# Fitting a nanobody to a spider protein's helices and loops

The target is leucine-rich repeat and calponin homology domain-containing protein 1 from Caerostris darwini, possibly just one domain of it.

Target sequence: MRRELDKAREEQELISQLREILESRLKLKLPTDLESALNDGVFLCHLANNIRANSVTCIHVPSPTVPKLTVAKCRRNADNFLEACRRLGVPNDLLCSPQDILGEQGGLVRIAITVQELTTQCSKT

Starting nanobody (VHH) sequence: QVQLVETGGGLVQPGGSLKLSCAASGSISNTLSSGWYRQAPGKQRELVATMNGDGSTYSEDSVKGRFTISRDNAKNTVYLQMNSLKPEDTAVYYCNALIYQGTLTEYWGQGTQVTVSS

This is the structural model for those sequences.
Amino acid sequence: MRRELDKAREEQELISQLREILESRLKLKLPTDLESALNDGVFLCHLANNIRANSVTCIHVPSPTVPKLTVAKCRRNADNFLEACRRLGVPNDLLCSPQDILGEQGGLVRIAITVQELTTQCSKT
Amino acid sequence: QVQLVETGGGLVQPGGSLKLSCAASGSISNTLSSGWYRQAPGKQRELVATMNGDGSTYSEDSVKGRFTISRDNAKNTVYLQMNSLKPEDTAVYYCNALIYQGTLTEYWGQGTQVTVSS
């Protein structure tokens, strides 16, 4: 019981830190449902570009005529974000998977670990 | 919906300057990124400069040092200051913005012509 509560608190702290990193660097308030907000990879790609300019050169984005990205475009954004993380020095064992970004559940903690390591690598320059 | 309108294009001699404006119909303070693109006849549209929400900028090498992107949130306007213009800068210039208002959406202007010719 206590072990499960301690784990849940630690995971919620990681997710809260992920929100803080995204909102502070992008200068935006993100919706309560952070998992859905990150599913298309767009905010994550822009985070990488904030940390180092031009880290992701092609980001597929919604428009008034195409308000929802295809799964293929969301996957490409996710792959491009992860490749940028790798180039910026995030170790493979701390990289989340594309499925962590694209899935409906369970990926936010792994995304948070990746993003935290990404910001750590940036500060070592 | 946000509408973007570019102004400030025109004919200018080589070495001259122009300042383009991109006026938005609503607030641009919730902009994830904004930018200027250009398209010369027979060529693909290419990036010129971008600005992130925190105000940091990026410019393509061909214009670096000559073109400066800026914005005025109170006027809902993004600018491109173009100096030391060359004939190869001749193109239609488009602004865009990726704006978050409950959903994240990319908007484009209709473009303004810049012609650099003696």
């Amino acid at each position: 019981m206590r072990r499960e509560l301690d784990k849940a608190r630690e995971e919620q702290e990681l997710i809260s830190q992920l929100r803080e990193i995204l909102e502070s660097r992008l200068k935006l308030k993100l919706p309560t449902d952070l998992e859905s907000a990150l599913n298309d990879g767009v905010f994550l790609c822009h985070l990488a570009n904030n940390i180092r300019a031009n880290s992701v050169t092609c980001i597929h984005v919604p428009s008034p005529t195409v308000p929802k990205l295809t799964v293929a475009k969301c996957r490409r954004n996710a792959d491009n974000f992860l490749e940028a993380c790798r180039r910026l020095g995030v170790p493979n064992d701390l990289l989340c998977s594309p499925q962590d970004i694209l899935g409906e559940q369970g990926g936010l903690v792994r995304i948070a670990i990746t993003v935290q390591e990404l910001t750590t690598q940036c500060s070592k320059t | 919906q946000v509408q973007l309108v570019e102004t400030g294009g025109g004919l200018v001699q080589p070495g001259g300057s122009l300042k383009l404006s991109c006026a938005a119909s609503g607030s641009i303070s919730n902009t994830l990124s904004s930018g200027w693109y250009r398209q010369a006849p027979g060529k693909q549209r290419e990036l010129v400069a971008t600005m992130n929400g925190d105000g940091s900028t990026y410019s393509e090498d061909s214009v670096k040092g000559r073109f400066t992107i800026s914005r005025d949130n109170a006027k809902n306007t993004v600018y491109l200051q173009m100096n030391s213009l060359k004939p190869e800068d001749t193109a239609v210039y488009y602004c865009n913005a990726l704006i978050y208002q409950g959903t994240l959406t990319e908007y484009w202007g209709q473009g303004t012509q810049v012609t650099v010719s003696s």

The site combines helical target residues, including V42, F43, H46 and N50, with loops around K27, N54 and P62. The binder's CDR1 loop sets L32 against target L26, L28, F43 and H46. CDR2 reaches target K27, N50, A53 and N54, while CDR3 stretches from target L28 and F43 to the V61–P64 loop. Numbering is sequential along each chain and follows no antibody scheme.

All complexes here are models, so every binding outcome is a prediction rather than a measurement. Each round makes substitutions in the template, meaning the best design so far.

## The CDR2 and CDR3 contacts

Q: In round 1, what do D54N, Y58N and L104I do?

A: They are predicted to impair binding severely. In the template, D54 hydrogen-bonds to target N50, Y58 lies against target A53 and N54, and L104 meets target V42 and F43. The variant has no reliable pose, so the lost charge, lost ring and altered branching are all suspects.

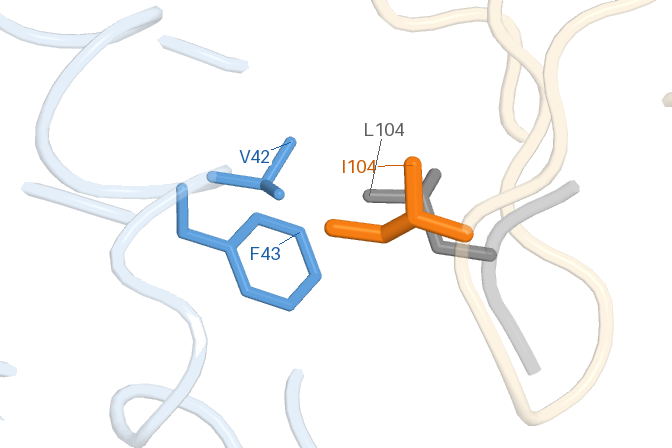
L104I is shown with the old side chain in gray, the new one in orange, and target V42 and F43 in blue. Only one of the repeated predictions is pictured each time, with dashes for its possible hydrogen bonds; the discussion ignores those that don't recur across predictions.

Q: How do Y58Q, L104M and T105D fare in round 2?

A: The variant is far inferior by the score and cannot be placed with confidence. It gives up the Y58 ring and adds a charge where T105 rests on target S63 and P64. Either might be costly.

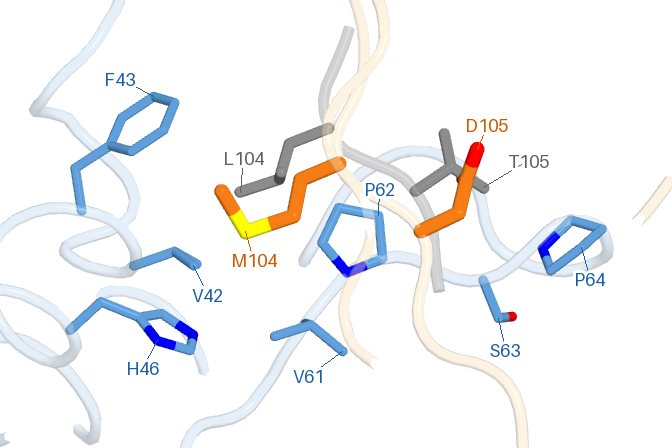
L104M and T105D appear with target V42, F43, H46 and V61–P64.

Q: What comes of D54R, T105I and Y107I in round 3?

A: They are predicted to destabilize the complex greatly, and no dependable pose emerges. Binder D54 lies against target K27, so arginine could bring like charges together. T105 and Y107, which both touch target P64, change too, leaving the cause open.

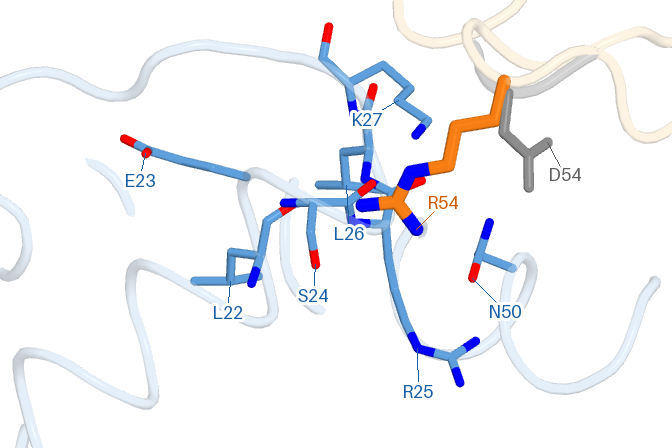
D54R is laid onto the template's pose near target R25, K27 and N50.

## CDR1 and the neighboring loops

Q: Round 4 pairs S33V with N52Y. What happens?

A: Predicted binding is essentially unchanged, and the template stays. Originally, S33 grazes target H46 and N52 grazes target N49 and N50. The variant adopts a different pose, with V33 on target F43 and Y52 against target K29, L30 and P31, hydrogen-bonding to the K29 backbone. New contacts need not add up to a better interface.

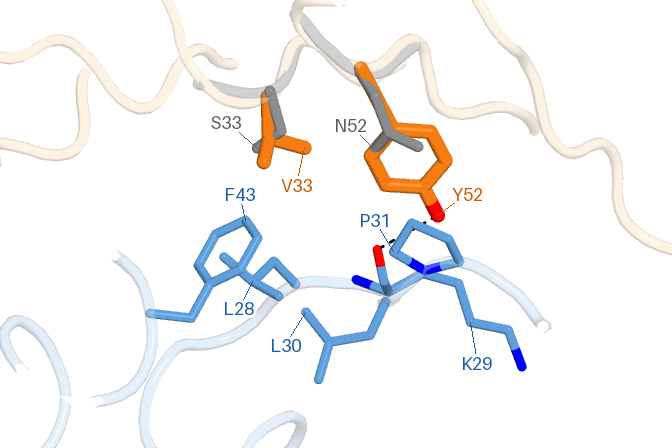
N52Y and S33V appear by target L28–P31 and F43, with the old binder laid onto the new pose.

Q: What about N52G and Y58L in round 5?

A: This CDR2 pair is predicted to impair binding sharply, leaving the pose uncertain. Glycine may loosen the loop, and leucine may be a poor replacement for a flat ring against target A53 and N54.

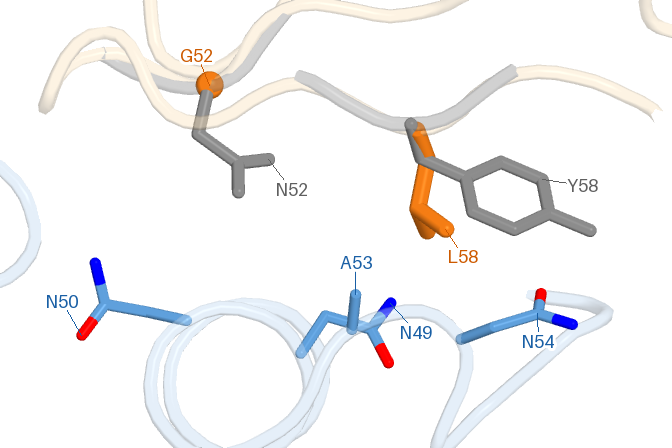
Y58L and N52G are laid onto the template's pose beside target N49, N50, A53 and N54.

Q: How does round 6 go, with S56T and L104P?

A: The result is inferior by the score. Binder position 56 has no consistent contact before or after, and P104 touches target V42 and F43 as leucine does. The contacts do not explain the decline.

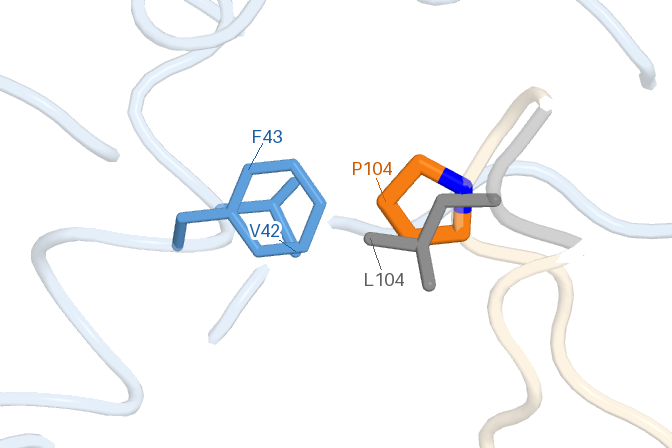
L104P is shown beside target V42 and F43.

Q: What follows from I28T and T103R in round 7?

A: The pair is predicted to destabilize the complex greatly, and no reliable pose remains. Neither I28 in CDR1 nor T103 in CDR3 steadily touches the target in the template, so the cause is unclear.

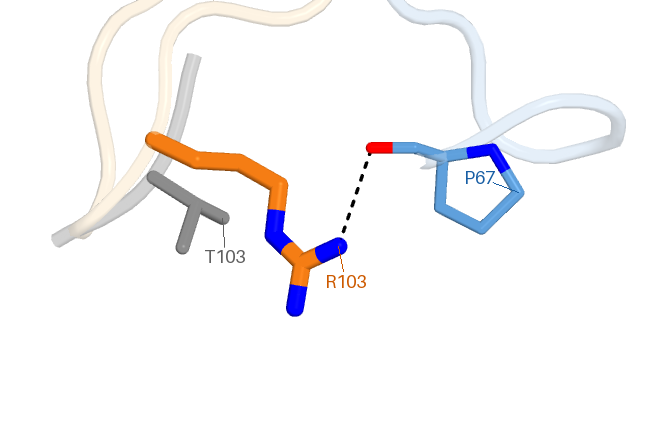
T103R is shown with target P67.

Q: Round 8 combines S33V, G53A and L104P. What is the effect?

A: They are predicted to improve binding greatly, and this design becomes the template. Glancing contacts become packing: binder V33 against target H46, and binder A53 against target K27. P104 stays on target V42 and F43, while T103 gains target P62 and L32 loses target L26.

Small nonpolar additions may fill gaps while proline restrains CDR3. Still, S33V and L104P bring no gain in their earlier pairings and G53A is never tested alone, so the credit belongs to the combination.

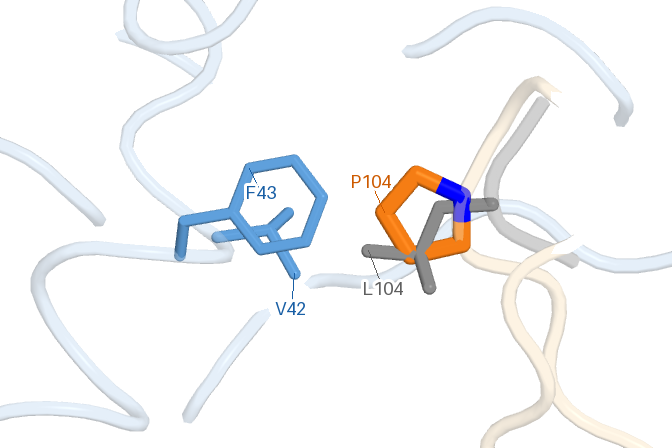
L104P appears next to target V42 and F43.

## CDR3 and the edge at target K27

Q: What do L98G and E106I do in round 9?

A: They are far inferior by the score, with no trustworthy pose. Glycine removes the side chain that L98 sets against target H46 and V61, possibly leaving a cavity. Binder E106 touches target V61 and makes a backbone-to-backbone hydrogen bond with target P62, which isoleucine could keep only if the loop stayed aligned.

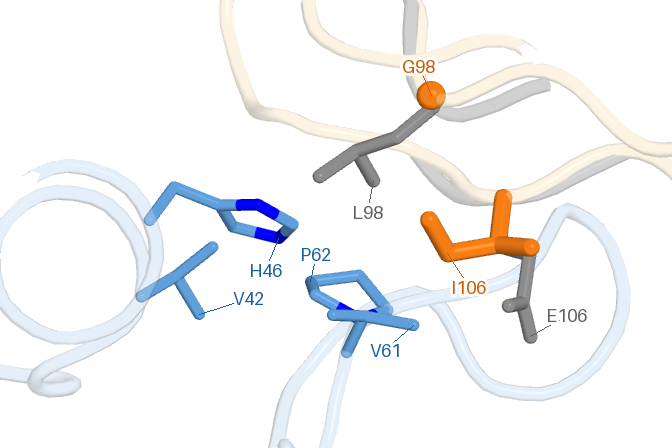
E106I and L98G are laid onto the template's pose near target V42, H46, V61 and P62.

Q: How do the binder substitutions A53L and Y100F fare in round 10?

A: They are predicted to impair binding heavily, and the pose is unresolved. Leucine may be too bulky where alanine meets target K27. Y100, which lies on target L28 and F43, loses only its hydroxyl, but that cannot be assumed harmless.

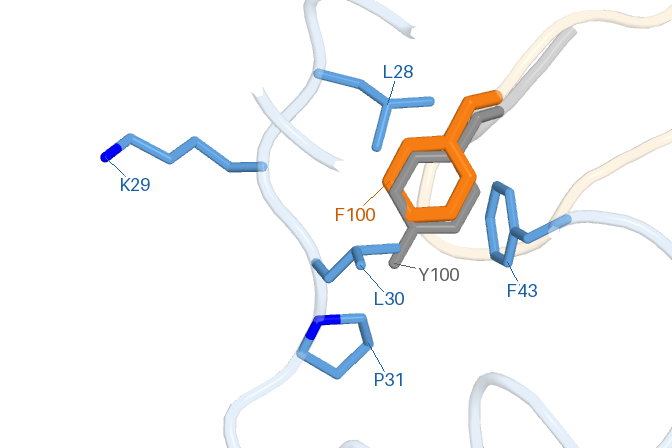
Y100F is shown with target L28–P31 and F43.

Q: Round 11 tries L98I and P104R. What results?

A: The pair is predicted to destabilize the complex severely, with no convincing placement. Arginine brings a long, charged side chain to hydrophobic target V42 and F43, a plausible mismatch. Isoleucine's branching may also fit target H46 and V61 less well.

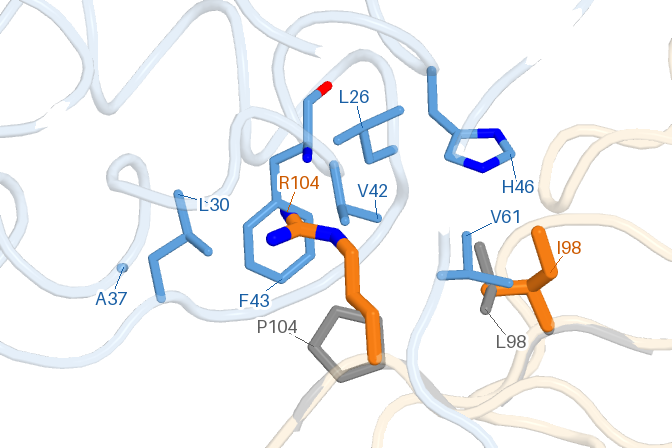
P104R and L98I are laid onto the template's pose by target V42, F43, H46 and V61.

Q: What happens with L98S, P104L and Y107L in round 12?

A: This design is inferior by the score. S98 only brushes target H46 and V61, whereas L104 keeps target V42 and F43 and L107 keeps target P64. Binder E60 gains a hydrogen bond to target N54, and T103 loses target P62. Thinner packing at position 98 may contribute to the decline.

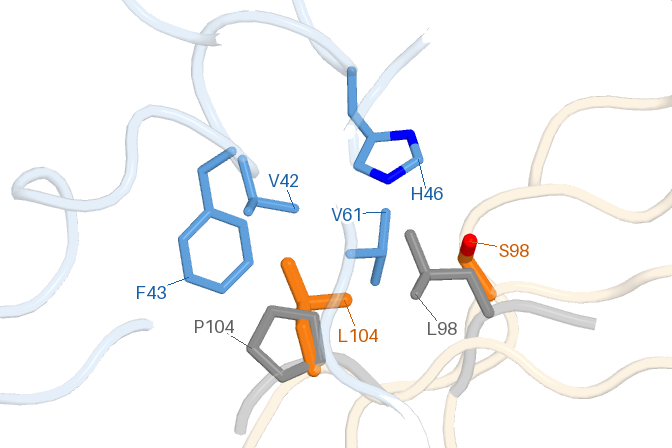
P104L and L98S appear with target V42, F43, H46 and V61.

Q: And D54G with P104L, in round 13?

A: Together they are predicted to impair binding. G54 loses the hydrogen bond to target N50 and hardly reaches target K27. L104 still covers target V42 and F43, and L32 regains target L26. As in round 12, T103 leaves target P62, hinting that P104 helps shape this template's CDR3.

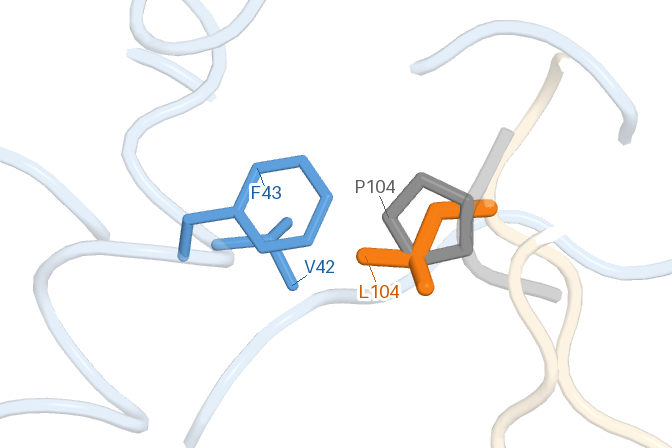
P104L is shown against target V42 and F43.

Q: In round 14, how does the binder take A53Y, P104W and Y107M?

A: The variant is far inferior by the score and lacks a credible pose. Large rings replace compact residues facing target K27, V42 and F43, which suggests crowding. The Y107 ring on target P64 also disappears.

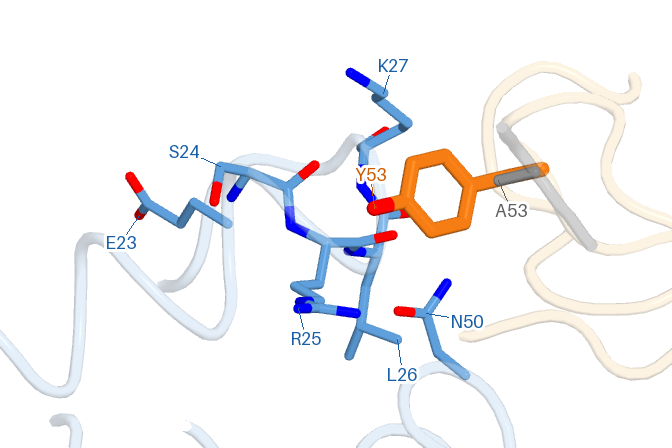
Binder A53Y is laid onto the template's pose near target L26, K27 and N50.

## Around the target's H46–N50 helix

Q: What do N52Y and T103R do in round 15?

A: They are predicted to stabilize the complex, and both enter the template. Where asparagine only skims the surface, Y52 packs against target N49 and A53 and hydrogen-bonds to the backbone of target N54. Position 103 trades target P62 for P67. Binder A53 gains target L26, while D54 loses its packing with target K27.

Neither substitution is part of a gain in rounds 4 and 7, so their value appears to depend on the surrounding sequence.

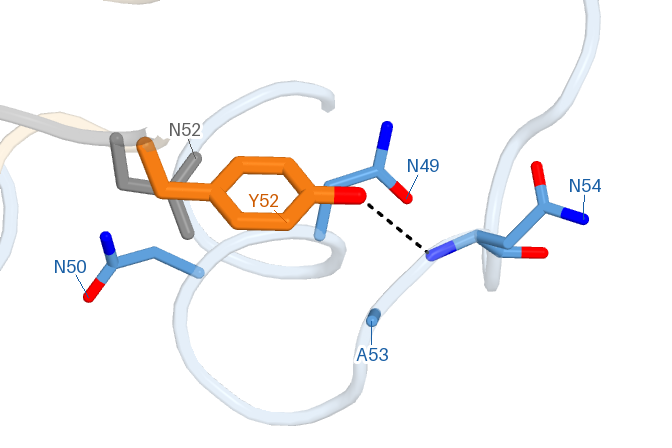
N52Y is shown with target N49, N50, A53 and N54.

Q: How do L32I and S56T fare in round 16?

A: The pair is superior by the score and is carried forward. I32 keeps leucine's contacts with target L28 and F43 and adds H46, which binder V33 gives up. T56 now brushes target N50. Y52 lets go of target A53 and the N54 backbone to pack against target L26 and H46, hydrogen-bonding to the latter. The benefit may lie partly in this rearrangement.

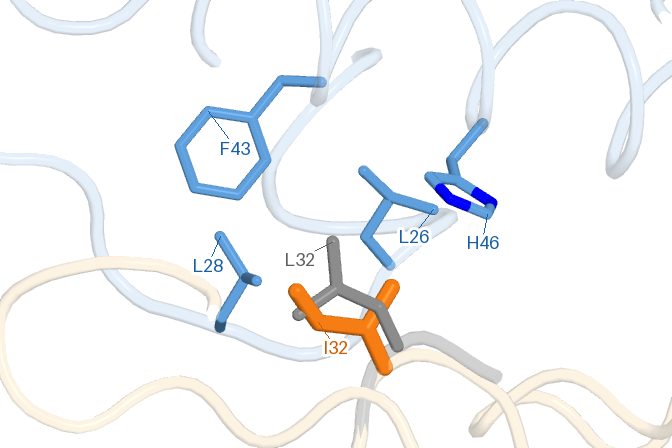
L32I appears among target L26, L28, F43 and H46.

Q: Round 17 brings Y52D, Y58P and Y100H. What is the outcome?

A: They are predicted to impair binding drastically, and the binder cannot be reliably positioned. Three tyrosines go at once: Y52 from target L26, H46, N49 and N50, Y58 from target A53 and N54, and Y100 from target L28 and F43. The smaller replacements probably cannot reproduce their packing and hydrogen bonds.

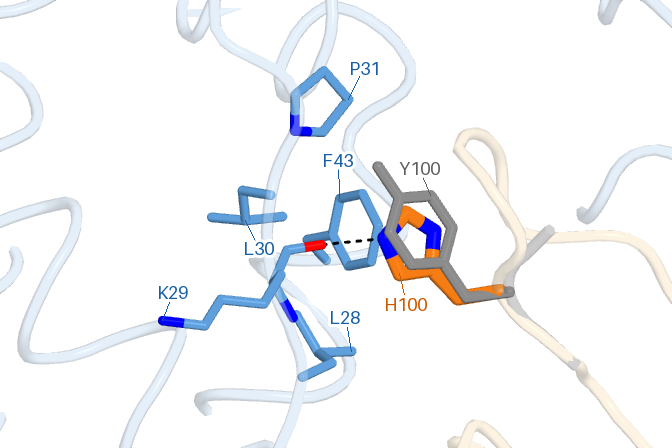
Y100H is shown beside target L28–P31 and F43.

Q: What comes of Y52S and Y58T in round 18?

A: They are predicted to destabilize the complex greatly. S52 makes no lasting contact, forfeiting the hydrogen bond to target H46, and T58 only grazes target A53 and N54. V33 regains target H46, while D54 loses a contact with target K27 that the template has recovered. Both replacements keep a hydroxyl, suggesting that tyrosine's reach and ring surface matter.

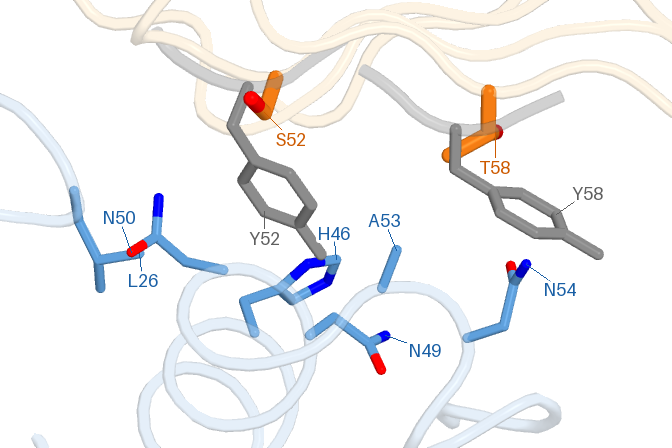
Y52S and Y58T appear with target L26, H46, N49, N50, A53 and N54.

## The whole interface

The best design is the one from round 16, far superior to the start by the score. It carries L32I, S33V, N52Y, G53A, S56T, T103R and L104P, and its interface is modeled with confidence.

Final sequence: QVQLVETGGGLVQPGGSLKLSCAASGSISNTIVSGWYRQAPGKQRELVATMYADGTTYSEDSVKGRFTISRDNAKNTVYLQMNSLKPEDTAVYYCNALIYQGRPTEYWGQGTQVTVSS

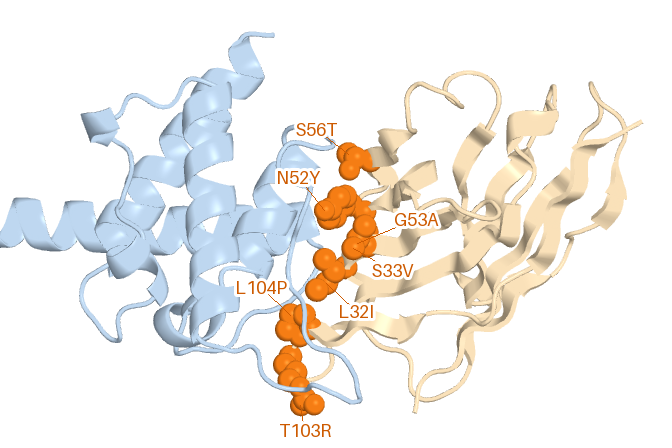
The final complex shows the target in pale blue and the binder in pale orange, with side chains that differ from the start as orange spheres.

What does this target want? Every round changes several residues, so preferences at single positions are inferences. The predictions favor a largely nonpolar center: binder I32 and Y100 on target L28 and F43, leucine at 98 on target H46 and V61, and compact P104 on target V42 and F43.

In CDR2, they favor tyrosines at 52 and 58, which combine broad packing with hydrogen bonds to target H46 and N54, respectively. Between them, a small alanine at 53 fits against target K27, and aspartate at 54 hydrogen-bonds to target N50. At the edges, binder N30, R103 and E106 hydrogen-bond to the target backbone at K27, P67 and P62, while T105 and Y107 rest on target P64.

The predictions disfavor combinations that shrink the binder's CDR2 tyrosines or L98, remove the acid at 54, or put bulky side chains at 53 or arginine or tryptophan at 104. They favor keeping these anchors and adding closely fitting contacts around them.